# A nanobody interface with a RelE/ParE family toxin

The target was a type II toxin-antitoxin system RelE/ParE family toxin from Rhodospirillales.

Target sequence: MKLVIESAALKALRKLPKADADALREKLKAFAADPYSKHGWAKAFAPGIGRIRHGDWRAIYRIDGGVLTVFVLKIGNRREIYR

Starting nanobody, numbered sequentially along the chain: EVQLLESGGGEVQPGGSLRLSCAASGFTVRNAILSWYRQAPGKQREWVSHIDFGDITFYAESVKGRFTISRDNAKNTLYLQMSSLRAEDTAVYYCARHYEDNDEPTTVWGQGTLVTVKP

Folding the sequences together gives this model.
Amino acid sequence: MKLVIESAALKALRKLPKADADALREKLKAFAADPYSKHGWAKAFAPGIGRIRHGDWRAIYRIDGGVLTVFVLKIGNRREIYR
Amino acid sequence: EVQLLESGGGEVQPGGSLRLSCAASGFTVRNAILSWYRQAPGKQREWVSHIDFGDITFYAESVKGRFTISRDNAKNTLYLQMSSLRAEDTAVYYCARHYEDNDEPTTVWGQGTLVTVKP
């Protein structure tokens, strides 16, 4: 599967500590190479949208037409799950 | 609780336009990942569009150039402006919010609104 990182997500990756950015990039490549295997750090929200986790970081992805696109990088925290 | 309520569906002629609304409660739309999906009779639910945290928009190839996703933070509402409608756009349209609940990806769906494009 082809991996594309959108410019906003790419800019966010550049701001991470190098070790975290490298780990995320490795997970993204592994997921693109084998998206159908079980990965403890990759889960879908719905068909064609999900997240790849490293530590507190989340790379939010879209799969469409055999292309894996990362469009947002966020710090994972519980603010979205707590009101 | 998180709730989504679609409206704006109806019957339209080919080439016509409709605007769908999705009123949100229990969360703010400002920083949410929001999507539109659709499901035609007898088909699987398919992705139409989504909008990310930074208001960057994405569209399925079949609707690109015809549909526009947007949000109004003051009204806490997501929109889908549809134009140049075709018979194959006939479906129930669902809005969805994607978030993590205790590290588990979760999606909340609206009830759907029917769009019928007359043949």

All structures and binding outcomes described here were computed predictions, and none was measured experimentally.

## The CDR loops and the target's strands

The first mutant combined p.Phe27Leu in CDR1 with p.Asp101Phe in CDR3 and was predicted to be neutral. Binder position 27 had no stable contact with the target in either form, while position 101 went from none to a glancing touch on target Glu80. Both apparently lay too far out to matter, and the starting design remained the incumbent, the best so far and the basis for the next mutant.

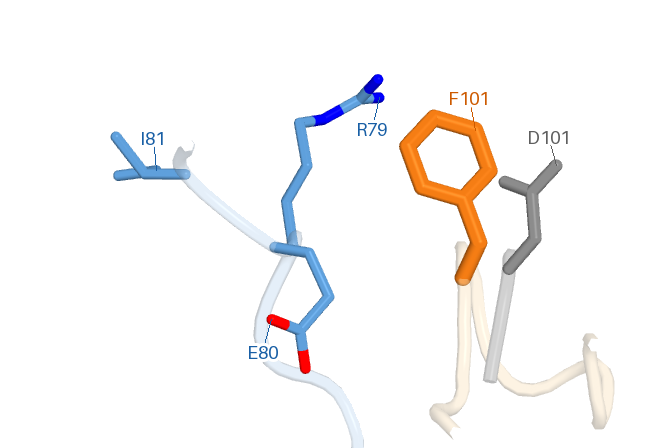
The p.Asp101Phe edit beside target Arg79, Glu80 and Ile81, with the old side chain in gray, the new one in orange and target residues in blue. Dashes in these pictures mark polar contacts in a single prediction; the description keeps to bonds found in a majority of the models.

With p.Phe58Gly in CDR2, predicted binding was much stronger, and the mutant became the incumbent. The phenyl ring had rested against target Glu6 and Phe71, whereas glycine only grazed target Arg62. Binder Asp52 lost its contact with target Phe71, but binder His50 gained a hydrogen bond to Arg62, and binder Trp47 and Ile56 settled against target Ile49 and Ala8, respectively. The bulky ring may have kept its neighbors from seating, at a cost greater than the worth of its own contacts.

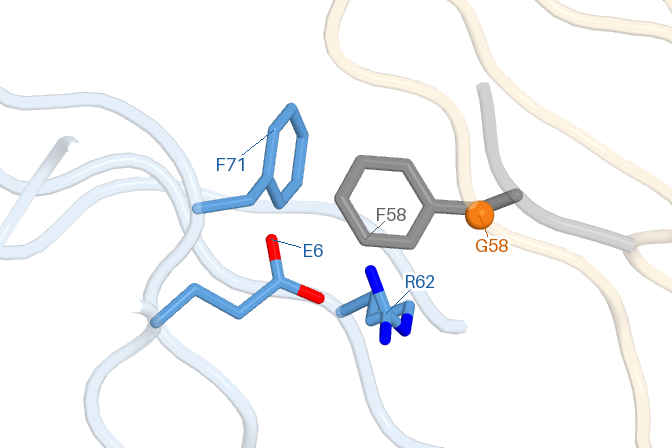
The p.Phe58Gly edit with target Glu6, Arg62 and Phe71.

The CDR3 pair p.His98Asn and p.Glu100Leu underperformed the incumbent by a wide margin in silico. Binder His98 had lain against target Phe45 and Ile49, while asparagine met Ala46 instead. Binder Glu100 had formed salt bridges with target Arg51 and Arg58; leucine touched Phe45 and Arg51 but offered no countercharge. The whole binder also shifted on the target. Lost charge pairing was a plausible cause, although the two edits were not separated.

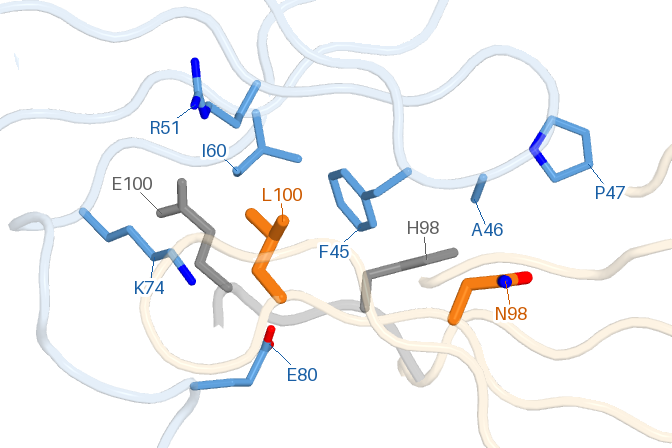
The p.His98Asn and p.Glu100Leu edits among target residues including Phe45, Ala46 and Arg51.

Combining p.Phe53Val in CDR2 with p.Tyr99Asn in CDR3 was predicted to be beneficial, and both edits were carried forward. Binder Phe53 had leaned on target Val72 and Arg79, whereas valine only skimmed Lys74. Binder position 99 stayed marginal, brushing target Phe45 and now Asn77. Nearby, binder Asp52 gained a salt bridge with target Lys74, and binder Ile33 reached Phe45 and Lys74. A smaller residue at 53 may have made room for these contacts, but the gain could be assigned only to the pair.

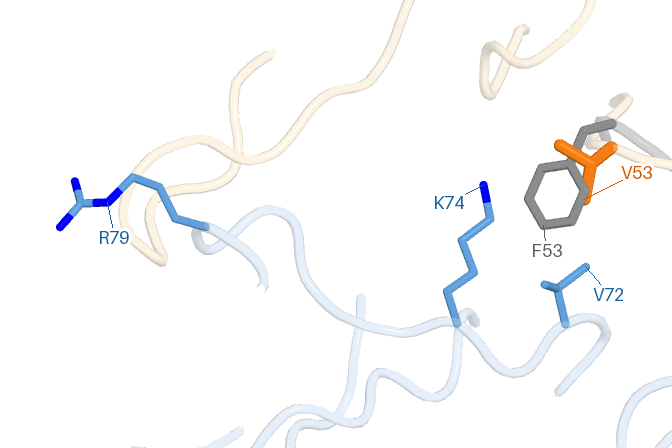
The p.Phe53Val edit with target Val72, Lys74 and Arg79.

The CDR2 edit p.Asp52Glu weakened predicted binding and was dropped. Like aspartate, glutamate lay against target Phe71 and Val72, but it did not form the salt bridge with Lys74. Binder Ile33 also lost target Phe45 and Lys74, and binder Ile56 lost target Ala8. Since the charge was unchanged, the extra methylene group probably placed the carboxylate poorly.

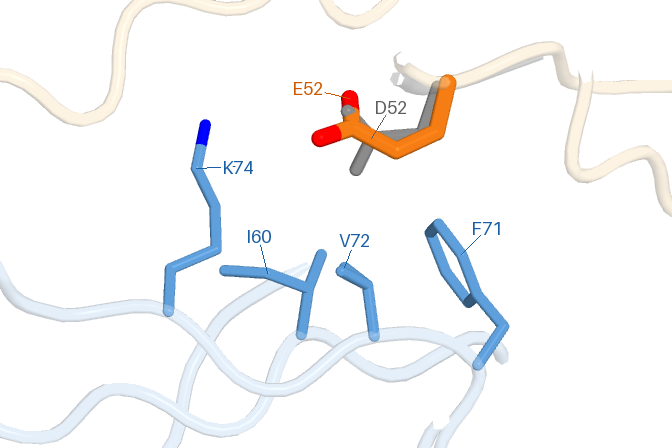
The p.Asp52Glu edit with target Ile60, Phe71, Val72 and Lys74.

A mutant carrying p.Asn102Leu and p.Thr107Leu, both in CDR3, was predicted to be strongly deleterious. Binder Asn102 had scarcely reached target Asn77, while Leu102 nestled among target Phe45, Arg58, Ile60 and Lys74 and hydrogen-bonded through its backbone to Arg51. Binder Ile33, meanwhile, lost Phe45 and Ile60. At binder position 107, threonine's hydrogen bond to the backbone of target Phe45 gave way to a nonpolar contact with Ala46. The added packing seemingly could not repay these losses.

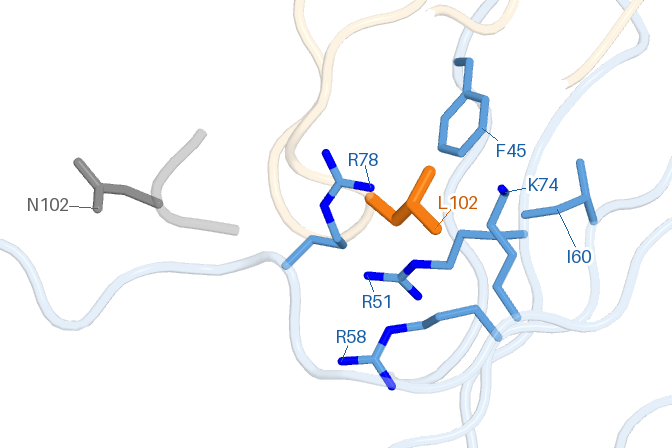
The p.Asn102Leu edit, with the old binder superposed on the new pose, near target Phe45, Arg51, Arg58, Ile60 and Lys74.

Together, p.Ile33Leu in CDR1 and p.Asn99Arg in CDR3 outperformed the incumbent in silico, and this mutant replaced it. Binder Ile33 had contacted target Phe45, Ile60 and Lys74; leucine, which branches farther from the backbone, engaged the two aromatic rings of Phe45 and Phe71. Binder Arg99 kept only a faint touch on target Phe45. The contacts suggested a better hydrophobic fit at 33, though neither edit was made alone.

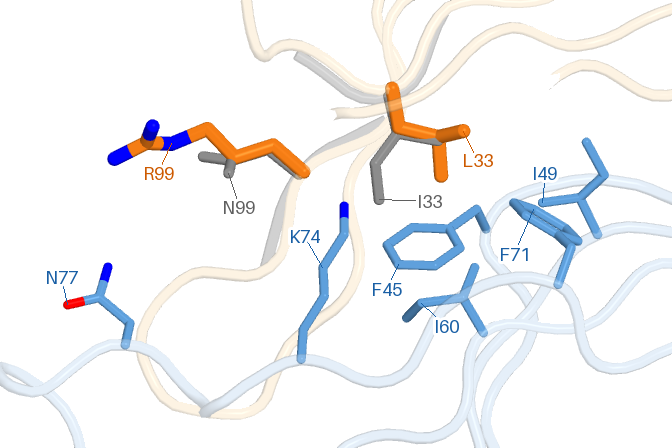
The p.Ile33Leu and p.Asn99Arg edits among target residues including Phe45, Ile60, Phe71 and Lys74.

Predicted binding was much weaker after p.Gly58Ser in CDR2 and p.Asp101Leu in CDR3.

Binder Ser58 pressed against target Arg62 and hydrogen-bonded to it, where glycine had hardly made contact, and binder Leu101 gave up aspartate's light touch on target Glu80. Elsewhere, binder His98 lost target Ile49, and the backbone of binder Asp103 lost its bond to target Lys43. Because position 101 had earlier tolerated phenylalanine, suspicion fell on 58, where even a small side chain may have disturbed the seating.

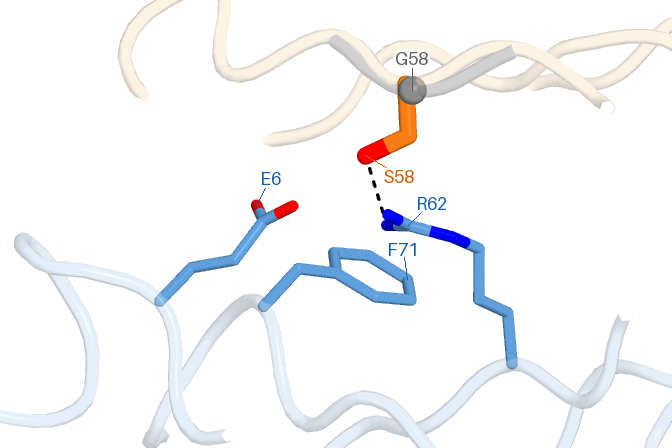
The p.Gly58Ser edit with target Glu6, Arg62 and Phe71.

On its own, p.Arg99Trp left predicted binding about the same, so arginine stayed. Either side chain merely brushed target Phe45. Binder Val53 gained contact with target Val72, while binder Asp103 lost interactions with target Lys43, Arg51 and Arg53. That a cation and a large aromatic ring were interchangeable suggested that this CDR3 position contributed little directly.

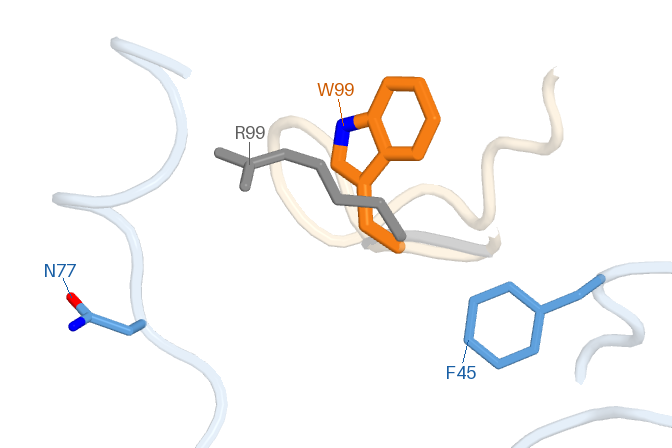
The p.Arg99Trp edit with target Phe45 and Asn77.

The edits p.Leu33Ile and p.Val53Phe, which restored two starting residues, were predicted to be deleterious. Binder Ile33 kept target Phe71 but exchanged Phe45 for Ile60, and binder Phe53 lay more fully on target Val72 and Lys74 than valine had. Binder Asp52, however, lost both Phe71 and its salt bridge with Lys74, and new hydrogen bonds from CDR3 to target Asn77 and Arg79 did not compensate. This agreed with crowding by a ring at 53, without isolating it from the edit at 33.

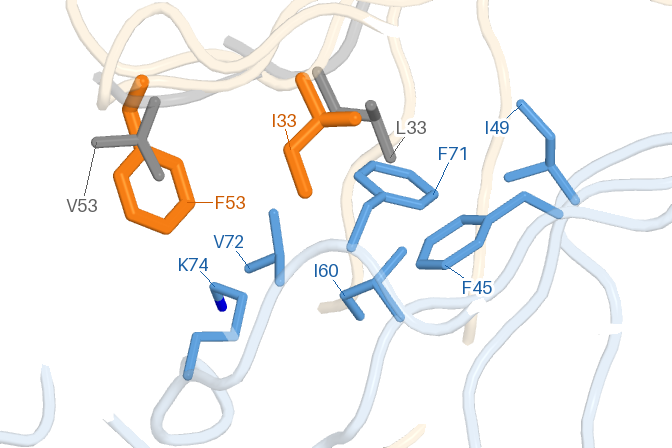
The p.Leu33Ile and p.Val53Phe edits near target Phe45, Ile60, Phe71, Val72 and Lys74.

## The acidic stretch of CDR3

The charge reversal p.Glu104Arg was neutral in silico and was not retained. Binder Glu104 had formed a salt bridge with target Lys43, and arginine found no lasting partner. The bridge appeared dispensable, as ion pairs often are when water can solvate the separated charges.

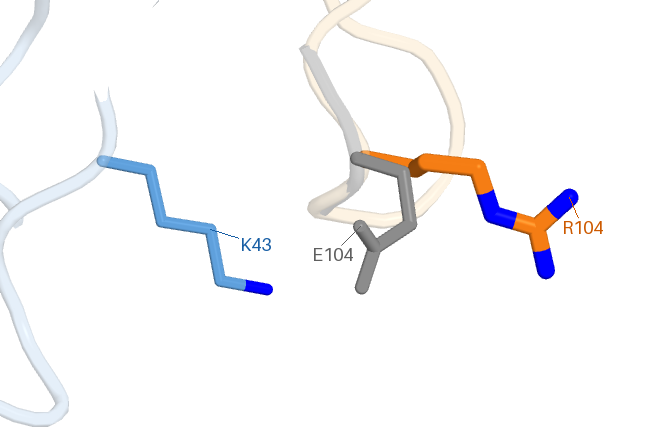
The p.Glu104Arg edit with target Lys43.

Pairing p.Asn102Gln with p.Asp103Arg made little difference to predicted binding, and the incumbent stood. Binder position 102 lost its backbone hydrogen bond to target Glu80. Binder Asp103 had formed salt bridges with target Arg51, Arg53 and Arg58, and backbone hydrogen bonds to Lys43 and Arg51. Arginine kept only the backbone bond to Arg51 and brought positive charge close to Arg53 and Arg58. The contacts did not explain why this was tolerated.

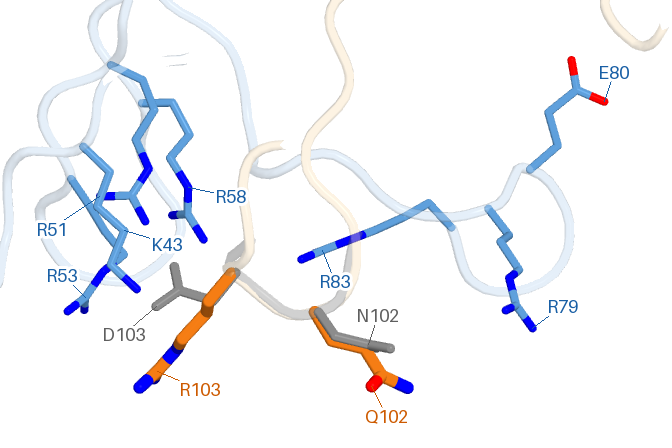
The p.Asn102Gln and p.Asp103Arg edits near target Lys43, Arg51, Arg53, Arg58 and Glu80.

The single edit p.Asp103Ile was predicted to be neutral and was not carried forward. Isoleucine surrendered the same salt bridges while preserving the backbone hydrogen bond to target Arg51. The binder's main chain may therefore have mattered more here than its side chain.

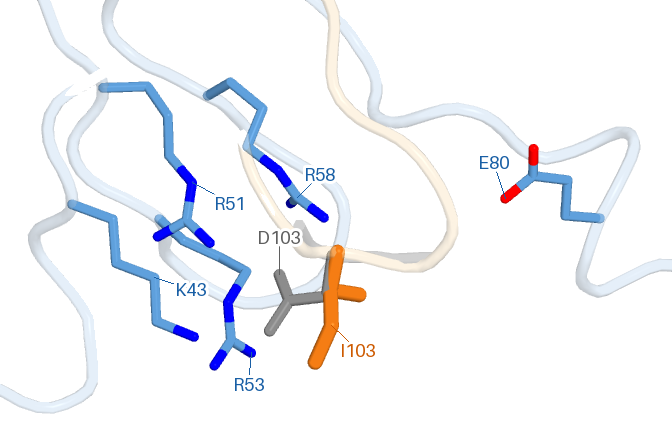
The p.Asp103Ile edit with target Lys43, Arg51, Arg53, Arg58 and Glu80.

## The edge of CDR2

The p.Thr57Val mutant roughly matched the incumbent in silico and did not replace it. Threonine and the similarly shaped valine both made only slight contact with target Glu6 and Arg62, so the hydroxyl group seemed to have no important role.

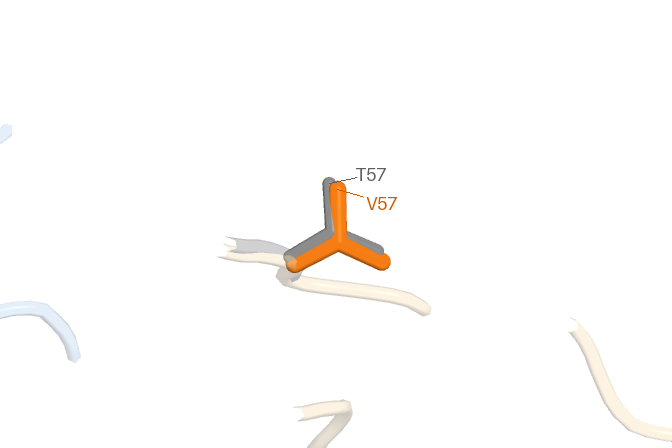
The p.Thr57Val edit, with no target residue near enough to be drawn.

## CDR3 and the target strand around Phe45

With p.Asp103Ser and p.Thr107Gln, predicted binding was far weaker. Binder Ser103 held none of aspartate's contacts, even through its backbone, and binder Gln107 rested on target Ala46 without threonine's hydrogen bond to the Phe45 backbone. Binder Glu100 also traded its salt bridge with target Arg51 for one with Lys74. The earlier tolerance at 103 made 107 the likelier cause, although the lost backbone bond from 103 to Arg51 could have contributed.

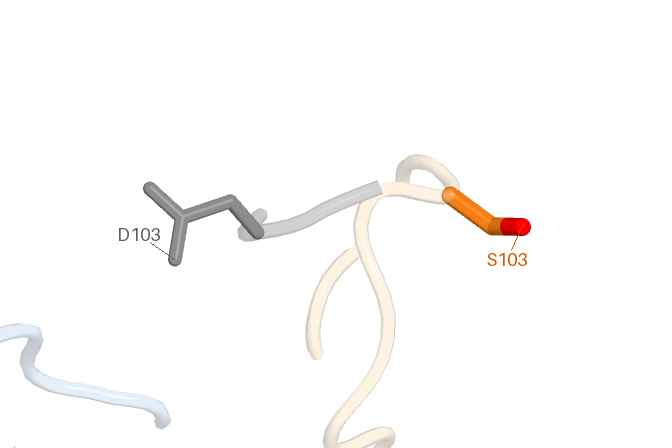
The p.Asp103Ser edit, with the old binder superposed on the new pose and no target residue near enough to be drawn.

The adjacent edits p.Thr106Gln and p.Thr107Met underperformed severely in silico. Binder position 106 grazed target Phe45 both before and after. Binder Met107 lay against target Phe45 and Ile49 but lacked the hydrogen bond to the Phe45 backbone, and binder Leu33, Tyr37 and His50 lost packing against target Phe45, Pro47 and Arg62, respectively. Every mutant that replaced Thr107 lost that bond and fared much worse, which implicated its short, hydroxyl-bearing side chain, although each carried a second edit.

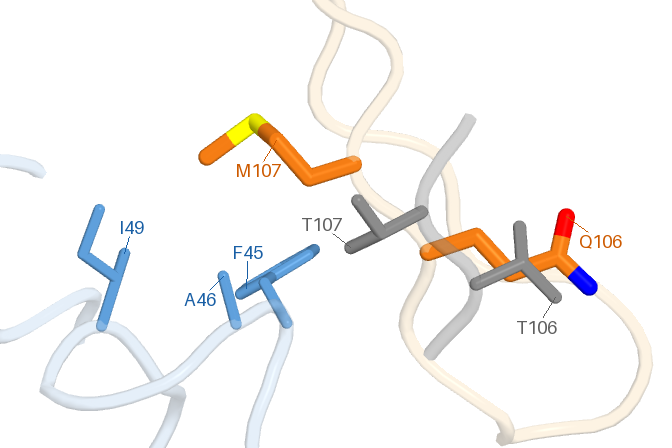
The p.Thr106Gln and p.Thr107Met edits with target Phe45, Ala46 and Ile49.

## The interface as a whole

The best design carried p.Ile33Leu, p.Phe53Val, p.Phe58Gly and p.Tyr99Arg, the last by way of asparagine. Its predicted binding was far stronger than that of the starting nanobody, and its interface was modelled with confidence.

Final sequence: EVQLLESGGGEVQPGGSLRLSCAASGFTVRNALLSWYRQAPGKQREWVSHIDVGDITGYAESVKGRFTISRDNAKNTLYLQMSSLRAEDTAVYYCARHREDNDEPTTVWGQGTLVTVKP

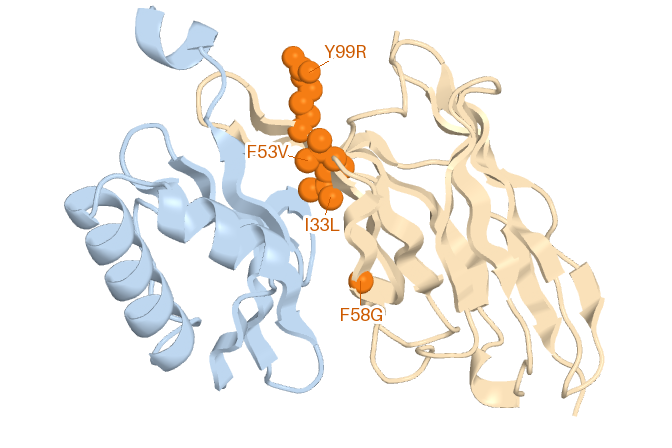
The final complex, with the target in pale blue, the binder in pale orange and the side chains that differ from the start as orange spheres.

The predictions favored a binder that covered target Phe45 and Phe71, with leucine at 33 touching both, His98 on the former, and His50 and Ile56 on the latter. The binder's framework residues Tyr37, Trp47 and Trp109 extended this surface but were never varied. The favored polar anchors were threonine at 107 for the target's Phe45 backbone, aspartate at 52 for target Lys74 and, less certainly, glutamate at 100 for target Arg51 and Arg58. In CDR2, small residues were preferred at two sites: glycine at 58 and probably valine at 53.

Binder positions 27, 57, 99 and 101 to 104 each tolerated at least one substitution, even where salt bridges were lost. The predictions argued against adding a side chain at 58, lengthening Asp52, replacing His98 and Glu100 together, or giving up Thr107. Above all, they favored side chains that let their neighbors stay seated over those that merely added contacts of their own.